Scientist: A phenylalanine on a loop stands out at this site, offering an antibody a broad ring to pack against. It belongs to a cytosolic fatty-acid binding protein domain-containing protein from Cyclophyllidea.

The target sequence is: MDGFLGTWKMVSSEGFDQVMIRLGVDYLTRKTGNAIKPVIKIERHPDLPDTFTLQTINTFRSTLVQFKLGEPFLETTVDGRKVKTVITLEKSEHGGSWILRQCQVGDKVADIERRLVGSNEMHVVRSQ

The starting antibody Fv is: VH: QVQLQESGPGLVAPSQSLSITCTVSGFSLTSYFVNWVRQPPGKGLEWLGMIDTDGGTYYNSALKSRLSISKDNSKSQVFLKMNSLHTDDTARYYCARLDVDYFDYWGQGTTLTVSS VL: DIVLTQSPASLSASVGETVTITCRASGNINHVLAWYQQKQGKSPQLLVYYANTLEDGVPSRFSGSGSGTQYSLKINSLQPDDFGSYYCQHMEGGRSTFGGGTKLEIK

Co-folded model of the target and the binder:
Amino acid sequence: MDGFLGTWKMVSSEGFDQVMIRLGVDYLTRKTGNAIKPVIKIERHPDLPDTFTLQTINTFRSTLVQFKLGEPFLETTVDGRKVKTVITLEKSEHGGSWILRQCQVGDKVADIERRLVGSNEMHVVRSQ
Amino acid sequence: QVQLQESGPGLVAPSQSLSITCTVSGFSLTSYFVNWVRQPPGKGLEWLGMIDTDGGTYYNSALKSRLSISKDNSKSQVFLKMNSLHTDDTARYYCARLDVDYFDYWGQGTTLTVSS
Amino acid sequence: DIVLTQSPASLSASVGETVTITCRASGNINHVLAWYQQKQGKSPQLLVYYANTLEDGVPSRFSGSGSGTQYSLKINSLQPDDFGSYYCQHMEGGRSTFGGGTKLEIK
């Protein structure tokens, strides 16, 4: 989880693939001039053990969820869908990297895979 | 480099209308929202309104009946109009670029004095 | 609409001191809060966004913190260049609001 913690801004999106960069690092610059792309903040809960927060933010609204890895919870996504979600931390098939997986089950199933590229880049793959 | 610059009339009589232009460079009005903020002499910042990339407008609820924001994407200009001016509208008027939720670039501001 | 209440409204401090400015929101704003510095006669400049993320080029002696409805800006080891006014700001529903400001003066 430690590598996924932080504030992340989407800098590119192509089909179902997204690249996000960590905010607050001196040598990184914001790569796009687009104010519409969402920001994601992933943190440890300050008071609850084994608990994390995932926040999604745009100009008009934000959502905040608390979760424990592997435990189901209910959320309303930033686009208004009501889903049952499980977030897990999994090793990739190659055994060297971690995948933060978010599975959302509502009218349709959405699967979101988050992978770190170095310490300051996160690649996001969505499937539905 | 990102730049915003305000221009306006400087002095206007009460009950008249204000028109201020924000000219931007270094970014596109189709990629960023632009906001208007004012500051009366010796006082704090007051948000006036915003125009989004598609031309949607959002206003301070207390001032909504008197405000109109518009833009011309091809000229890189955003316009603020305020009707029915009174002396309390005397302030420095800024335009600022919004990056999702915060203002990363500001113009230098232009002073409006409303006086008989 | 969310109302932001800053305290104190004014503050006197000496170079080298540490100061804390607070911003209280009328409802939960979930870290969507920015801090700005405004020196006399100048435009505001962004210091902190998303409650605790420092803007590029801002000295590390500035830090933001808080959650829910309570947020703070801390300035360690004040320098002469730090005197001026400070504002918090929140954006929600396409509308923004500012705190009333805090004037930081040299003692």

Colleague: Every structure and outcome here is computed by a prediction model, and none is measured. H: and L: mark the antibody's heavy and light chains, target residues have no prefix, and numbering is sequential along each chain. That phenylalanine is Phe60. We compare each mutant with the parent sequence, meaning the best design so far.

Scientist: H:Phe33 lies against Thr59 and Phe60, H:Asp101 grazes Ile57 through Thr59, and L:Glu55 forms a salt bridge with Arg30. Which binds more strongly, H:F33P/H:D101T/L:E55A or the parent?

Colleague: Neither; they look equivalent in the prediction, so the parent stays. H:Pro33 only brushes Ala35, H:Thr101 remains peripheral, the salt bridge disappears, and L:His31 leaves Lys41. The contacts don't explain why these losses cost so little.

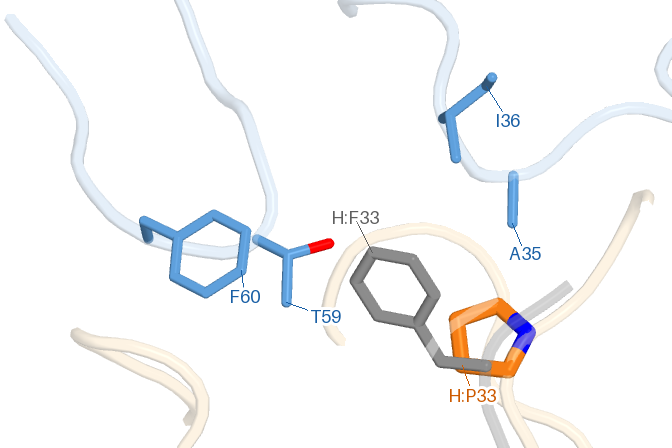
H:F33P near Ala35, Ile36, Thr59 and Phe60, with the old side chain gray, the new one orange and target residues blue. Dashes in these pictures mark polar contacts in a single prediction; the discussion ignores those that don't recur across predictions.

Scientist: H:Asp104 also pairs with Arg30, and L:Val32 rests on Ile57. Would dropping H:D104E/L:V32W from the panel mean missing a better binder?

Colleague: No, drop it; predicted binding declines sharply, and no reliable pose emerges. Tryptophan may crowd Ile57, or the longer acid may fit poorly, but the effects can't be separated.

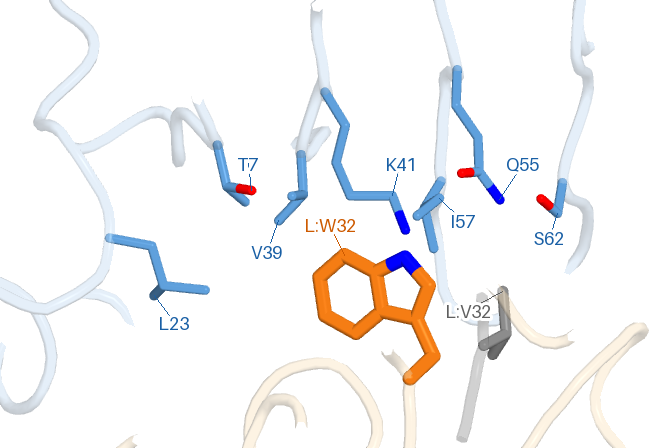
L:V32W with nearby target residues, including Val39, Lys41 and Ile57.

Scientist: H:Tyr102 grazes Arg30, L:Asn30 touches Leu64 and makes a backbone hydrogen bond to Gln55, and L:Thr53 sits against Leu23. How would H:Y102Q/L:N30H/L:T53R change the interaction?

Colleague: It is predicted to weaken it greatly, leaving the pose uncertain. One possible cause is that arginine brings positive charge near Lys41.

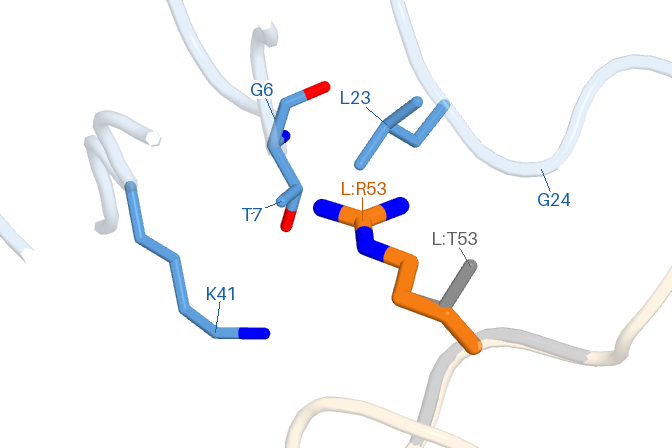
L:T53R laid onto the parent's pose, near Thr7, Leu23 and Lys41.

Scientist: What happens to binding with H:D104Q/L:Y49W/L:G94Y? H:Asp104 pairs with Arg30, framework residue L:Tyr49 contacts Leu23, and L:Gly94 skims Thr59 and Phe60.

Colleague: Modelled binding gets much weaker, with no trustworthy placement. Losing a charge pair or adding bulky rings could each be responsible.

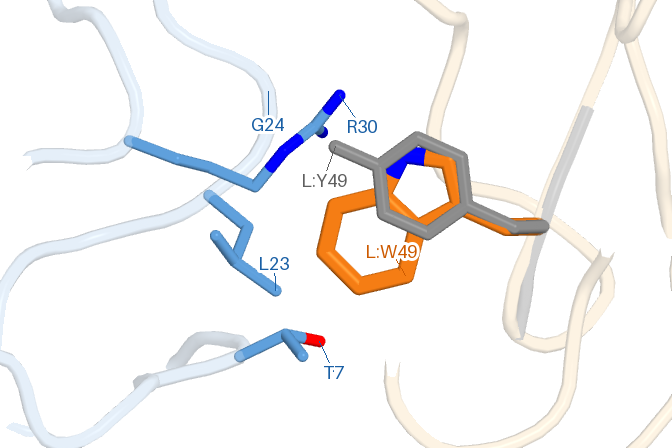
L:Y49W laid onto the parent's pose, near Leu23, Gly24 and Arg30.

Scientist: Does H:F33E/H:D101A/L:N30L reduce affinity? It replaces the ring against Thr59 and Phe60, the acid grazing Ile57 through Thr59, and the asparagine beside Gln55 and Leu64.

Colleague: Yes, predicted affinity falls, and the new contacts are uncertain. An earlier mutant tolerates proline at H:33, so placing charge beside Phe60 seems a likelier problem than simply losing the ring.

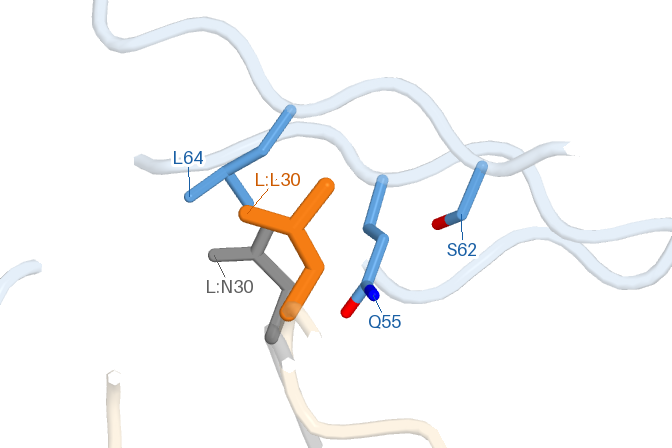
L:N30L beside Gln55, Ser62 and Leu64.

Scientist: L:Met91 leans on Thr59, which H:Asp101 only brushes. Would H:D101A/L:M91L tighten or loosen the grip?

Colleague: Tighten it, the model predicts, and this becomes the parent sequence. L:Leu91 keeps the Thr59 contact, H:Ala101 has no lasting contact, and neighbouring H:Val100 gains packing against Ile57. Removing an acid with no target partner may help CDR-H3 settle, or branched leucine may fit better.

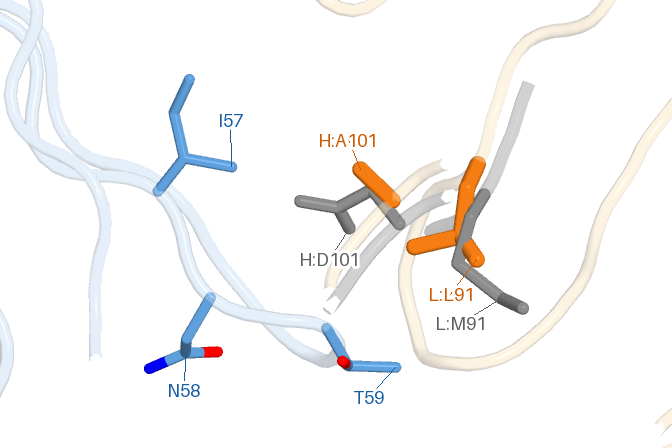
L:M91L and H:D101A near Ile57, Asn58 and Thr59.

Scientist: Now H:Tyr32 hydrogen-bonds to the Thr32 backbone and lies along Gly33 through Ala35, while L:Gly94 shares a backbone hydrogen bond with Thr59. How does H:Y32F/L:G94P rank against the parent?

Colleague: Their predicted binding looks equivalent, and the parent stays. H:Phe32 keeps the packing without the hydroxyl's bond. L:Pro94, lacking a backbone NH, trades its bond for contact with Phe60, and L:Gly93 loses its backbone bond to Phe60. New packing may offset the lost bonds.

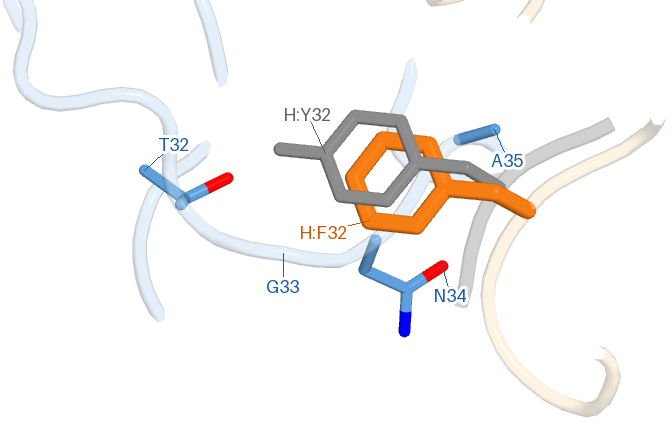
H:Y32F alongside Thr32, Gly33, Asn34 and Ala35.

Scientist: H:Met50 nestles against Thr59 and Phe60, while L:Thr53 now just skims Thr7, Leu23 and Gly24. Would we miss a better binder by omitting H:M50Q/L:T53V?

Colleague: No, computed binding declines. L:Val53 contacts Thr7 and Leu23, but H:Gln50 loses Phe60 and scarcely reaches Thr59. Contacts from H:Tyr32 to Ala35, H:Phe33 to Ile36 and L:His31 to Glu43 also go. A polar amide probably suits Phe60 less than methionine does, though valine could share the blame.

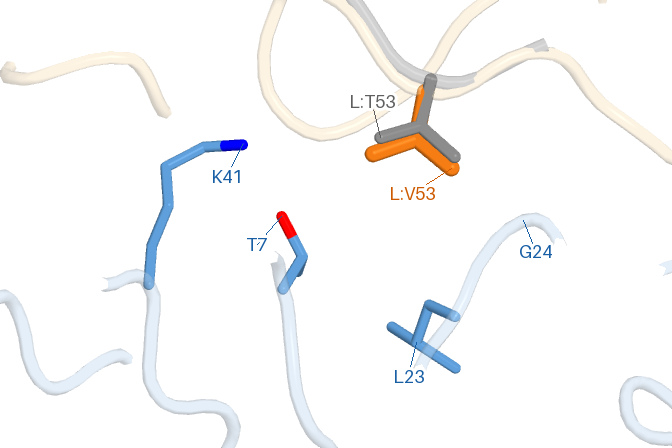
L:T53V near Thr7, Leu23, Gly24 and Lys41.

Scientist: H:Ser31 and L:Gly94 bond backbone to backbone with Ala35 and Thr59, respectively. How would H:S31L/L:G94Q change the interaction?

Colleague: It would weaken it greatly in the model, which finds no convincing pose. Glutamine and tyrosine at L:94 both accompany large losses while proline doesn't, hinting at limited room, although the leucine may also matter.

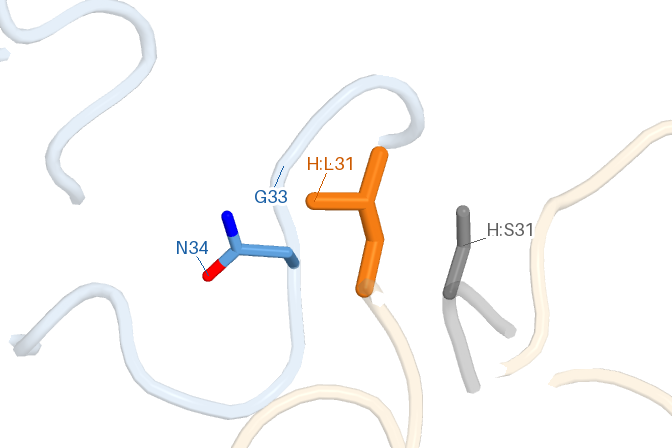
H:S31L beside Gly33 and Asn34.

Scientist: L:Asn30 contacts Gln55 and Leu64, L:His31 touches Lys41 and hydrogen-bonds to Glu43, and L:Thr53 skims Thr7, Leu23 and Gly24. What happens if we go with L:N30L/L:H31K/L:T53D?

Colleague: Predicted binding improves, making this the parent sequence. L:Leu30 keeps the backbone bond to Gln55 and lies against Ser62 and Thr63. L:Lys31 forms a salt bridge with Glu43 and touches Gln55, while L:Asp53 pairs with Lys41 and hydrogen-bonds to Thr7. L:Asn52 gains a bond to Glu43, though L:Val32 leaves Ile57 and L:Tyr50 leaves Leu23.

Matching both charges on that target strand plausibly drives the gain, but no mutation is isolated. With L:N30L and H:D101A both now accepted, H:F33E looks more suspect in the earlier loss.

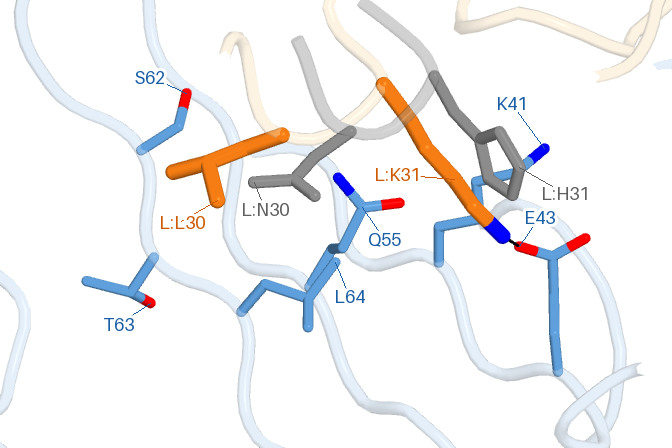
L:N30L and L:H31K near Lys41, Glu43, Gln55 and Ser62 through Leu64.

Scientist: H:Ser31 still has its backbone bond to Ala35, and L:Ala51 makes no consistent contact. Does H:S31D/L:A51T reduce affinity?

Colleague: No, it raises predicted affinity, and both mutations join the parent sequence. H:Asp31 keeps the same bond and L:Thr51 still has no stable partner, so the contacts don't explain the gain.

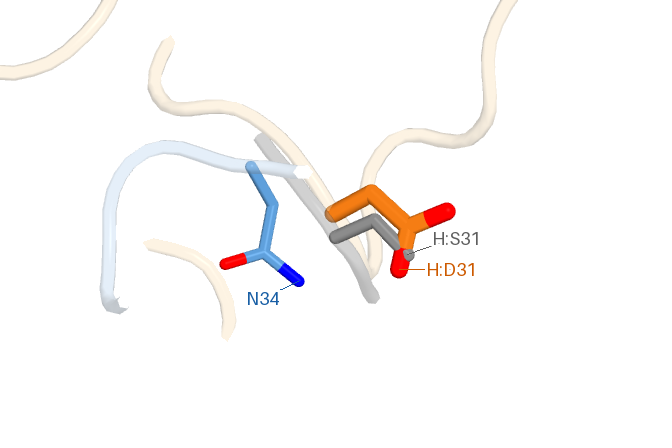
H:S31D beside Asn34.

Scientist: In this parent, H:Asp31 bonds to Ala35, L:Leu30 contacts Gln55 and Leu64, and L:Asp56 sits near the similarly charged Asp26. Would H:D31E/L:L30A/L:D56G tighten or loosen the grip?

Colleague: Loosen it, according to the prediction. H:Glu31 and L:Ala30 preserve those contacts and L:Gly56 brushes Tyr27, but L:Lys31 loses its packing against Leu64. Thinner nonpolar cover there may outweigh any relief from repulsion.

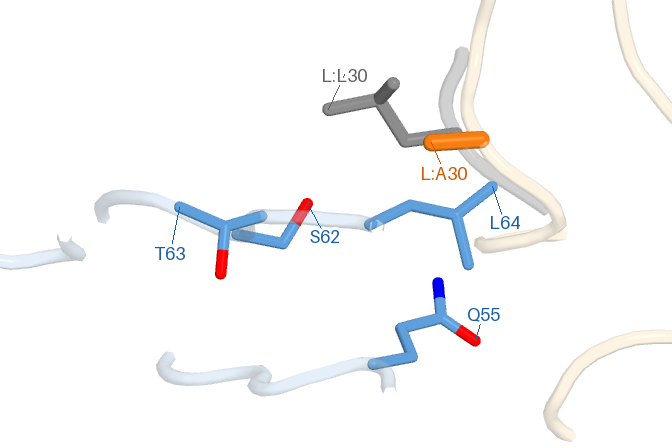
L:L30A near Gln55, Ser62, Thr63 and Leu64.

Scientist: L:Glu55 no longer has a steady partner, and L:Leu91 rests on Thr59. Which binds more strongly, L:E55A/L:L91A or the parent?

Colleague: Neither, in the model, so we keep the parent. L:Ala91 hardly reaches Thr59, while H:Tyr32 regains its bond to the Thr32 backbone. Bulk at L:91 seems dispensable here.

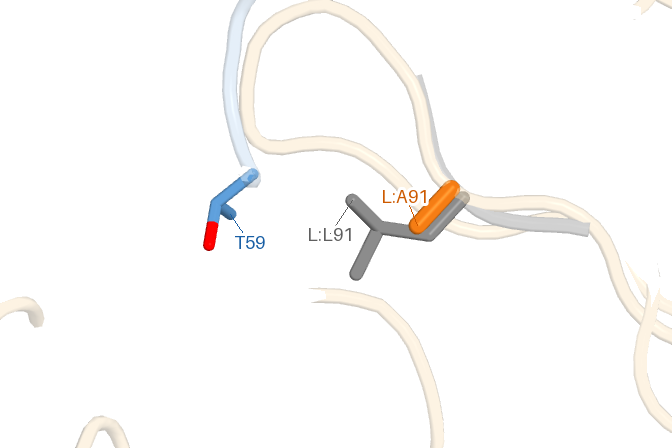
L:L91A beside Thr59.

Scientist: Neither H:Gly56 nor L:Glu55 consistently touches the target. Would leaving out H:G56D/L:E55A cost us a better binder?

Colleague: No, it is expected to bind about the same, and the parent stays. Neither replacement engages the target, which probably explains it.

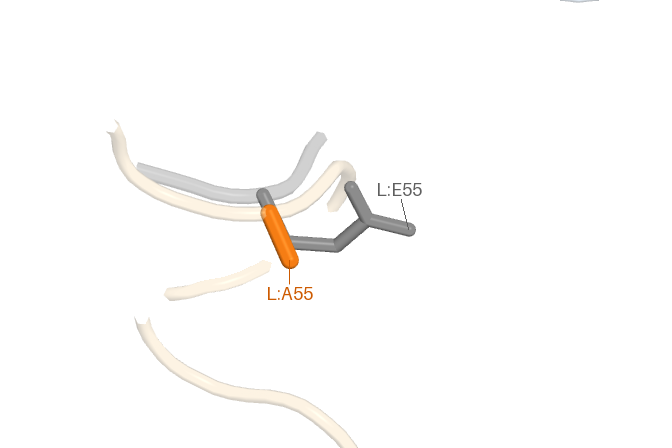
L:E55A, with no target residue close enough to draw.

Scientist: Which design comes out best overall?

Colleague: The one carrying H:S31D/H:D101A/L:N30L/L:H31K/L:A51T/L:T53D/L:M91L. It is predicted to bind far better than the start, with a confidently modelled interface.

Its sequence is: VH: QVQLQESGPGLVAPSQSLSITCTVSGFSLTDYFVNWVRQPPGKGLEWLGMIDTDGGTYYNSALKSRLSISKDNSKSQVFLKMNSLHTDDTARYYCARLDVAYFDYWGQGTTLTVSS VL: DIVLTQSPASLSASVGETVTITCRASGNILKVLAWYQQKQGKSPQLLVYYTNDLEDGVPSRFSGSGSGTQYSLKINSLQPDDFGSYYCQHLEGGRSTFGGGTKLEIK

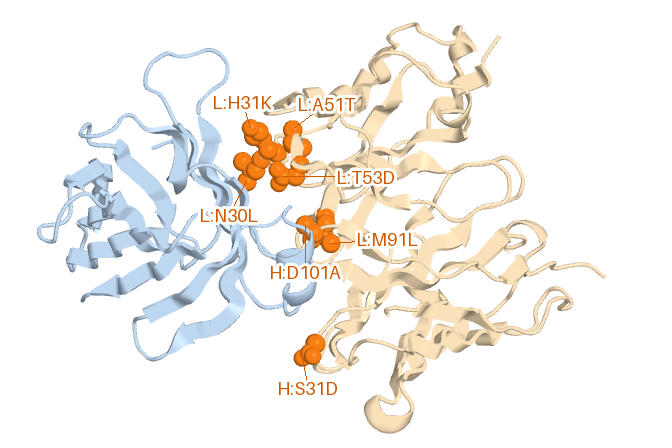
The final complex, with the target pale blue, the binder pale orange and side chains that differ from the start as orange spheres.

Scientist: So what does this target want from a binder?

Colleague: The predictions favor nonpolar and aromatic side chains around Thr59 and Phe60, supplied by H:Phe33, H:Met50 and H:Tyr58, with H:Val100 and L:Tyr50 covering Ile57 and L:Leu30 against Leu64. They also favor complementary charges on the strands: L:Lys31 for Glu43, L:Asp53 for Lys41 and the unvaried H:Asp99 for Lys9. Backbone bonds from H:31, L:30, L:93 and L:94 complete the interface, while the Arg30 salt bridges are absent from the best design.

They argue against an acid at H:33, a polar amide at H:50, positive charge at L:53, and large side chains at L:32 or L:94. Each warning is tentative, because those mutations always come with others.